The target, a flavodoxin domain-containing protein from Bacillota: MSNKIIVYATRYGASKEYALRIAKRKDFAIFPYKEIPKSAHYDEIILVAPIYAGKIFGLKNIIKETNNAEKKKITIITVGVYNPNRDDNNLQIRNLVYNMLEKSMLELKMIHHLYGKLEIEKLSFVHKLLIQTLYRKAKKSSLEQLSENEKDIIKAIEQKRELDYYQLDKILESL

The starting minibinder: DDELIDKAADLLFSPNPNSLKDLVKAYNKKFGDDFDVEDDDDDDDDDDEDKIEAIMVKIVKKLLK

Computed backbone of the complex, before any changes:
Amino acid sequence: MSNKIIVYATRYGASKEYALRIAKRKDFAIFPYKEIPKSAHYDEIILVAPIYAGKIFGLKNIIKETNNAEKKKITIITVGVYNPNRDDNNLQIRNLVYNMLEKSMLELKMIHHLYGKLEIEKLSFVHKLLIQTLYRKAKKSSLEQLSENEKDIIKAIEQKRELDYYQLDKILESL
Amino acid sequence: DDELIDKAADLLFSPNPNSLKDLVKAYNKKFGDDFDVEDDDDDDDDDDEDKIEAIMVKIVKKLLK
Repeated sequence: MSNKIIVYATRYGASKEYALRIAKRKDFAIFPYKEIPKSAHYDEIILVAPIYAGKIFGLKNIIKETNNAEKKKITIITVGVYNPNRDDNNLQIRNLVYNMLEKSMLELKMIHHLYGKLEIEKLSFVHKLLIQTLYRKAKKSSLEQLSENEKDIIKAIEQKRELDYYQLDKILESL
Repeated sequence: DDELIDKAADLLFSPNPNSLKDLVKAYNKKFGDDFDVEDDDDDDDDDDEDKIEAIMVKIVKKLLK
């Protein structure tokens, strides 16, 4: 019988919203990634976190917090701008996770992928200007010239996407 | 310019663990600068955020010229 906790790291709120829904539906304890109590008893972490800076945001801290403990299982639910059904992106995430967990006390159980939101109005001025520059450049290109990454970024900006609770509820069946 | 913007997007959105170093290298090569980001094992995710902000500010300053 496993004792599972939900841990989230978030930049704009999407990962927290997903994590809160999981915790409510499964009645799991939930913590921000920097606030896991040392007295907490668990054998599995379900991390909900965005792709940012080429990493799984928050995972480095979790590895450090668990490095002197018994081995634990980890499930990672990534939150990203790119289409979660793209095999190329998902393979890169898998390789990233394996490399980050190497020599850690965390054993990967599963990775899931979800859409997040790109709310431009919540970004710092610097991030907003860079993303707007990228958007203007990409919109001048023909569809054939755009990469899959550029197409996904354009869609994220234009569609004002809602969180994918349908896909989350399917993921819940395996938690 | 296109290279820097593409690498900045890579840093923000892509699961590329070399994205920060690659962006800094491209910036330094283009503008003849020696900006350095140290990769410290004790860094947490907030320390990484500071490094990203620093290079993003440098890039934006060049773009606004």

The binder's first helix lies along target L130, I131 and L134 and reaches toward V81 and Y82. Its acidic third helix passes target Y52 and basic residues including R11, K34 and K55. Every structure and binding outcome here is predicted, not measured. The starting sequence is our first working design.

## D42H and D45E

Is the D42H, D45E variant a poorer binder than the working design? No, it is predicted to be equivalent. Binder residue 42 loses its backbone hydrogen bond to target K64. E45 still bonds to target G58 but leaves Y33, F57 and N61, so these contacts seem dispensable.

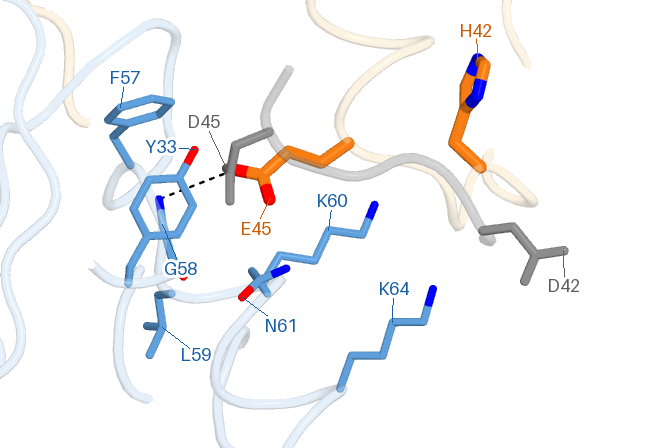
D42H and D45E near target F57, G58 and K64, with old side chains gray, new ones orange and target residues blue. In every panel, a dashed line is a polar contact in that particular model; some don't hold up in repeat predictions, and the text doesn't count them.

## L11W and E49A

Is L11W with E49A an improvement or a regression? Neither; predicted binding is on par. Binder W11 keeps the backbone bond to target A53 and adds one to G54. A49 gives up a salt bridge to target R11 and a hydrogen bond to Y52. Either both mutations matter little or they cancel.

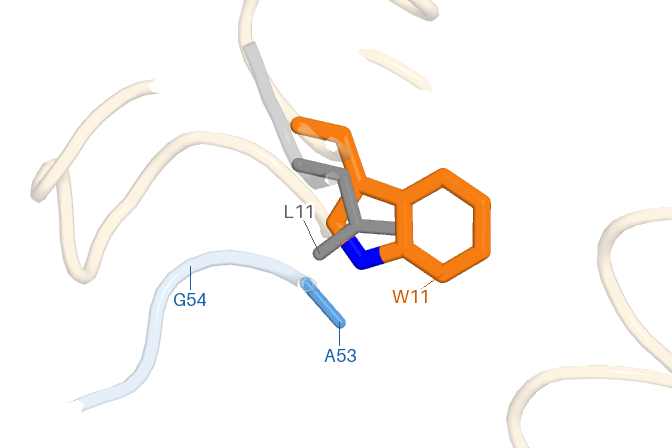
L11W beside target A53 and G54.

## L11A and S14G

Might L11A and S14G make this a weaker binder? Not weaker, just equivalent in the prediction. Binder A11 loses side-chain contact with target A53 but keeps the backbone bond, which needs no leucine. G14 cannot supply serine's hydrogen bond to target Y82, apparently at little cost.

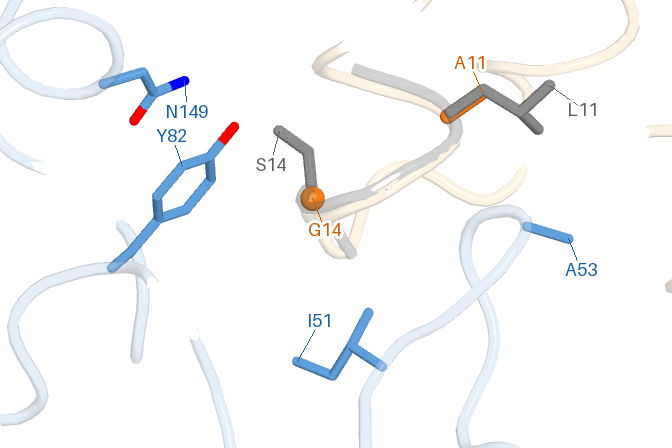
L11A and S14G with target I51, A53 and Y82.

## I5M and F13D

Would I5M and F13D hurt binding? Yes, they are predicted to hurt badly. Binder M5 stays against target L134, trading T133 for K137. F13 fills a hydrophobic pocket of target V81, Y82, L118, I131 and I153, whereas D13 bonds to the backbone of V81 and Y82 and abandons the rest. A charge replacing that ring is the likelier culprit.

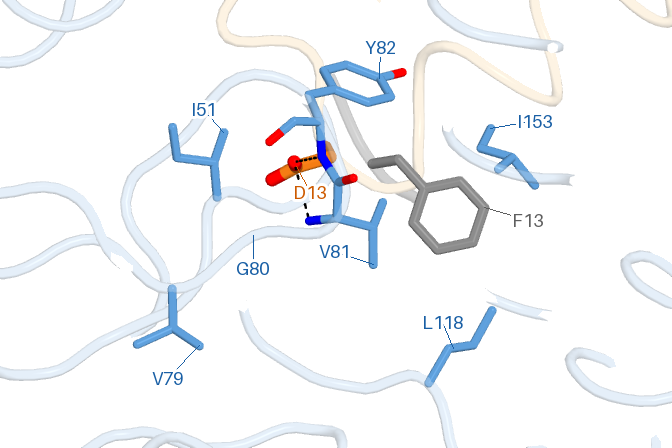
F13D among target V81, Y82, L118 and I153.

## L12K and F13M

Is the L12K, F13M variant a poorer binder? Yes, far poorer by prediction, with no reliable placement on the target. We can only reason from the old contacts. Binder L12 rests against target Y52, H127 and I131, where lysine would bring a charge, and methionine lacks F13's flat ring. Either could be responsible.

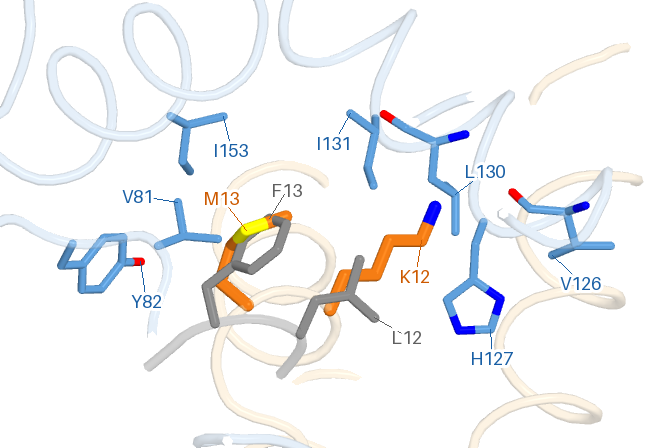
L12K and F13M, laid onto the earlier pose, near target Y82, H127 and I131.

## D46N and L64H

Do D46N and L64H improve binding or set it back? Neither, the prediction says. Binder N46 loses the salt bridge to target K34, and H64 lets go of target L129. Both contacts are probably peripheral.

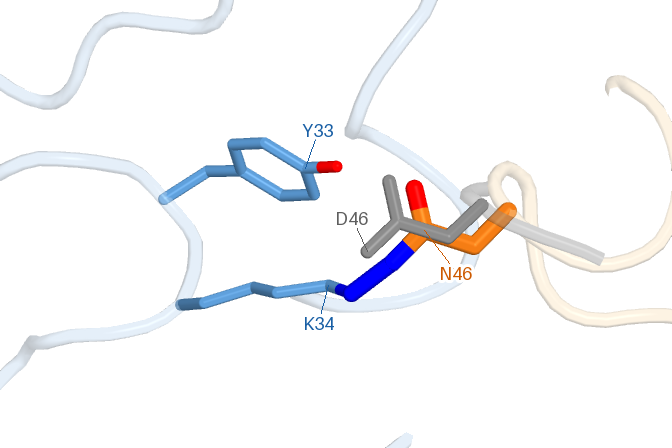
D46N near target Y33 and K34.

## S19R and D44L

Might S19R with D44L weaken the binder? Yes, weaker binding is predicted. Binder S19 grazes target A53 and G54, while R19 finds no lasting partner. L44 only brushes target K55, and the neighboring loop loses its backbone bonds to target K64. Both mutations make the binder less negative, which may suit this basic surface poorly.

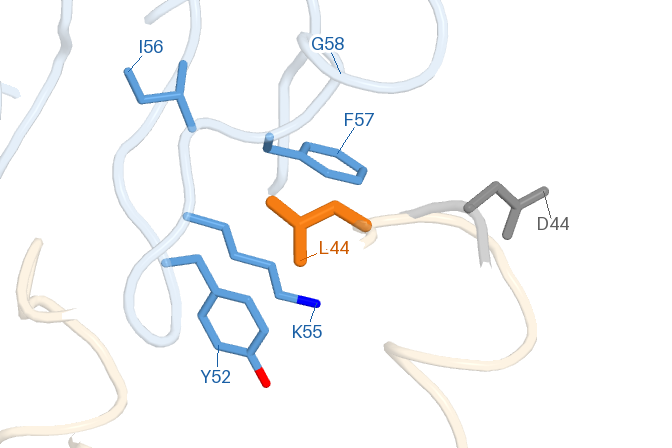
D44L near target K55 and F57, with the old binder laid onto the new pose.

## L11Y and D48E

Would L11Y and D48E hurt? Yes, they are expected to. Yet binder Y11 bonds to the backbone of target A53 and G54 just as tryptophan does, and E48 keeps the salt bridge to target K55. The contacts offer no clear explanation.

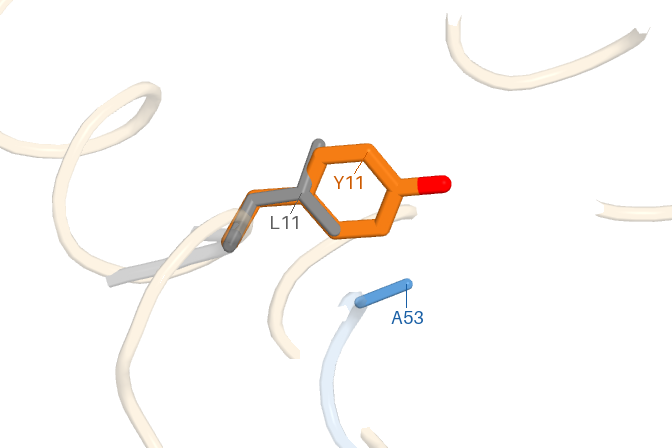
L11Y beside target A53.

## F13L and S14I

Is the F13L, S14I variant a poorer binder? Yes, it is predicted to be much poorer, and its position is uncertain. Leucine may underfill the pocket that holds binder F13, while branched isoleucine may crowd the spot where S14 bonds to target Y82. We cannot separate the two.

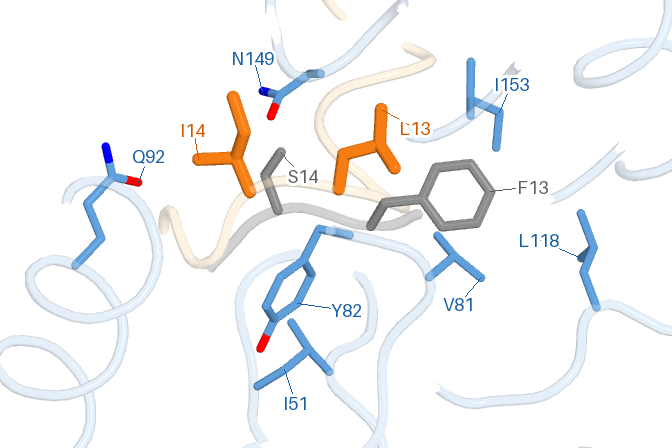
F13L and S14I with target I51, V81, Y82 and I153.

## A9V and S19V

Is A9V with S19V an improvement or a regression? A predicted improvement, and this becomes the working design. Binder A9 reaches only target L134, but V9 also meets L130, I131 and I153. V19 settles against target A53, which serine only skims. Both plausibly bury more nonpolar surface. Binder D10 also gains hydrogen bonds to target Y82 and N149, while S14 loses its bond to Y82.

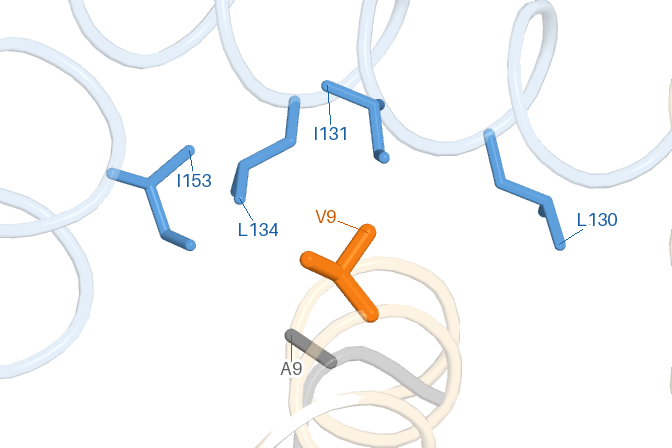
A9V among target L130, I131, L134 and I153.

## S14R and D40E

Might S14R and D40E make the new working design weaker? Yes, weaker in the model. Binder R14 trades a backbone bond with target G54 for hydrogen bonds to N89 and N149, but approaches target R86, where like charges may repel. E40 loses a faint contact with target K60. New hydrogen bonds do not guarantee a gain.

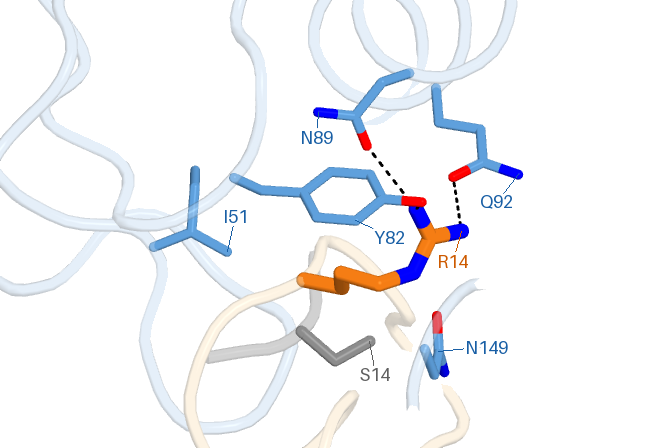
S14R near target Y82, N89 and N149.

## L11D and L64Y

Would L11D and L64Y hurt? Yes, severely, according to the prediction. Binder Y64 keeps target L129 and adds a hydrogen bond to T133. D11 keeps its backbone bond to target A53 but loses the side-chain contact. Alanine tolerates that same loss, so suspicion falls on aspartate's charge or its weak helix preference, though Y64 is not cleared.

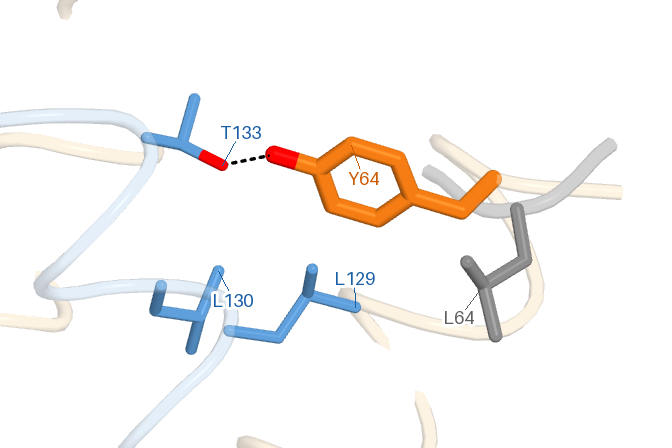
L64Y beside target L129, L130 and T133.

## D44S and E49K

Is the D44S, E49K variant a poorer binder? No, computed binding is about equal. Binder S44 drops only glancing contacts. K49 forfeits the salt bridge to target R11 but lies against Y52 and F57, while binder E53 takes over the hydrogen bond to Y52. Again, that salt bridge looks optional.

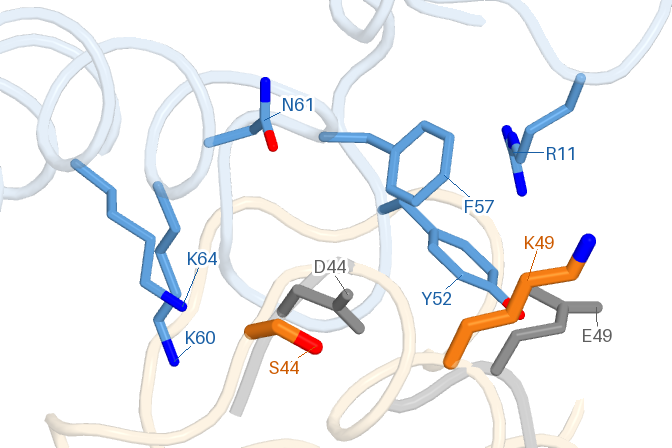
E49K and D44S with target R11, Y52, F57 and K60.

## V9E and I52L

Do V9E and I52L bring progress or a regression? A large predicted regression. Binder L52 touches target Y52 and A53 just as isoleucine does. E9, however, loses target L130 and I131, and binder D10 loses its bonds to Y82 and N149. A carboxylate in this hydrophobic patch is the probable cause.

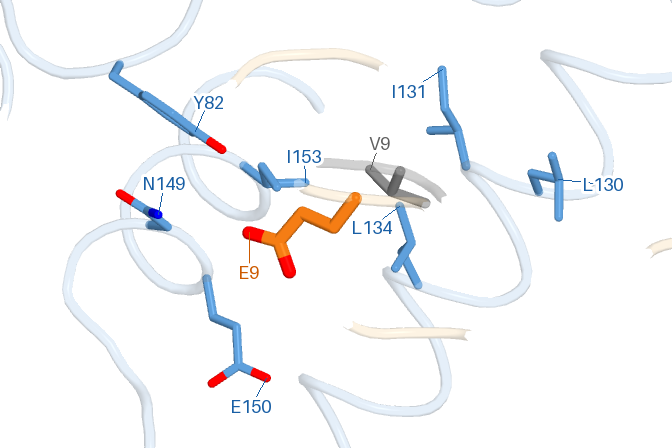
V9E among target L130, I131, L134 and I153.

## L12V and D43E

Might L12V and D43E weaken binding? Yes, the model finds it weaker. Binder V12 touches target Y52 and H127 but no longer I131, perhaps because valine is too short. E43 keeps a backbone bond to target K60 and loses the one to K64, which may also contribute.

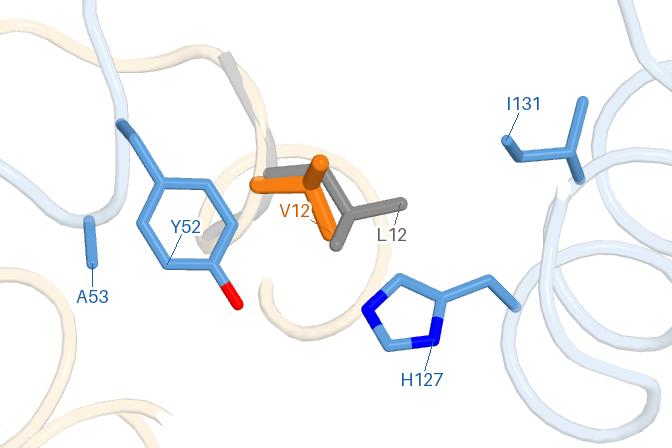
L12V with target Y52, H127 and I131.

## L11A and S14A

Would L11A and S14A hurt? No, they are predicted to help, and both enter the working design. Binder A11 keeps its backbone bond to target A53. A14 gives up serine's backbone bond to target G54 and sits lightly by I51, G54 and Y82, while binder E53 gains a salt bridge to target R11. Alanine may suit this spot by being small yet less flexible than glycine. The earlier L11A, S14G variant lacks V9 and V19, however, so the comparison is imperfect.

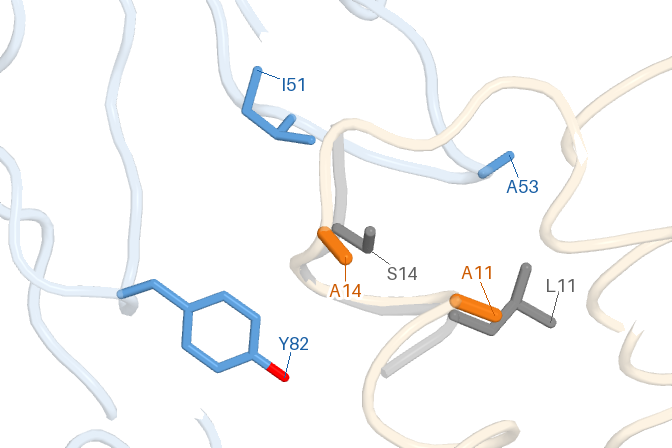
L11A and S14A with target I51, A53 and Y82.

## D6T and V19S

Is the D6T, V19S variant a poorer binder? Yes, poorer by prediction. Binder T6 hydrogen bonds to target K137 and E150, removing a like-charge approach to E150 but sacrificing the salt bridge to K137. S19 loses valine's contact with target A53. This fits a useful role for V19 without isolating it.

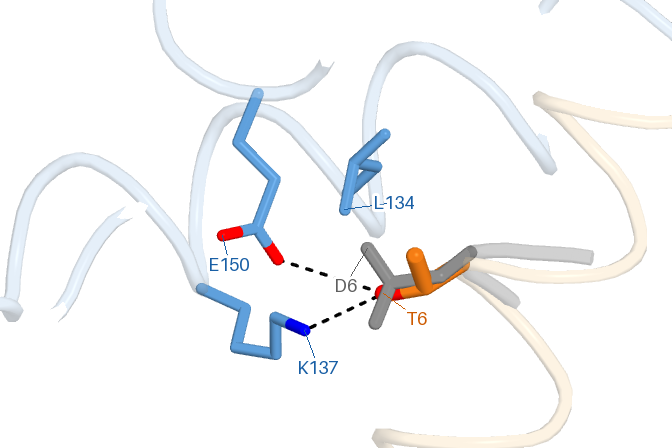
D6T near target L134, K137 and E150.

## What the target wants

The best design carries A9V, L11A, S14A and S19V and is predicted to bind far better than the start: DDELIDKAVDALFAPNPNVLKDLVKAYNKKFGDDFDVEDDDDDDDDDDEDKIEAIMVKIVKKLLK

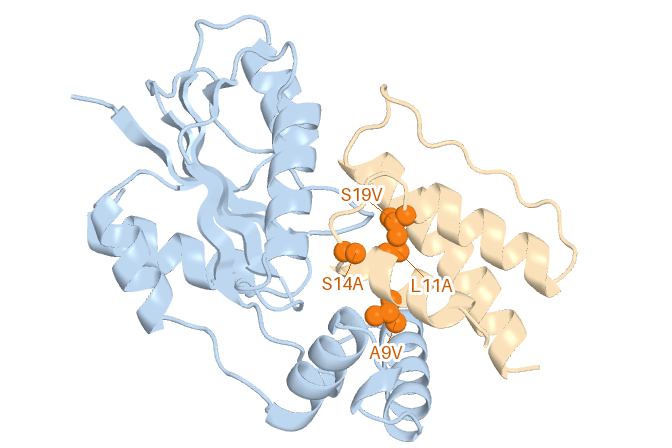
The final complex, target pale blue and binder pale orange, with side chains that differ from the start as orange spheres.

The mutations all come in pairs, so individual roles remain inferences. The predictions favor a hydrophobic core on the binder's first helix: valine at 9 against target L130, I131, L134 and I153, leucine at 12 reaching I131, and phenylalanine at 13 in the pocket by V81 and Y82. Every variant replacing L12 or F13 fares worse, as does the one placing a charge at 9.

Around that core, they favor alanine at binder positions 11 and 14 and valine at 19, beside target A53. They argue against aspartate at 11 and large side chains at 14, and lean toward keeping binder D6 paired with target K137. The third helix is more forgiving, since binder salt bridges at 46 and 49 can go with little predicted effect. What this target appears to reward most is well-fitted nonpolar contact with no charge intruding.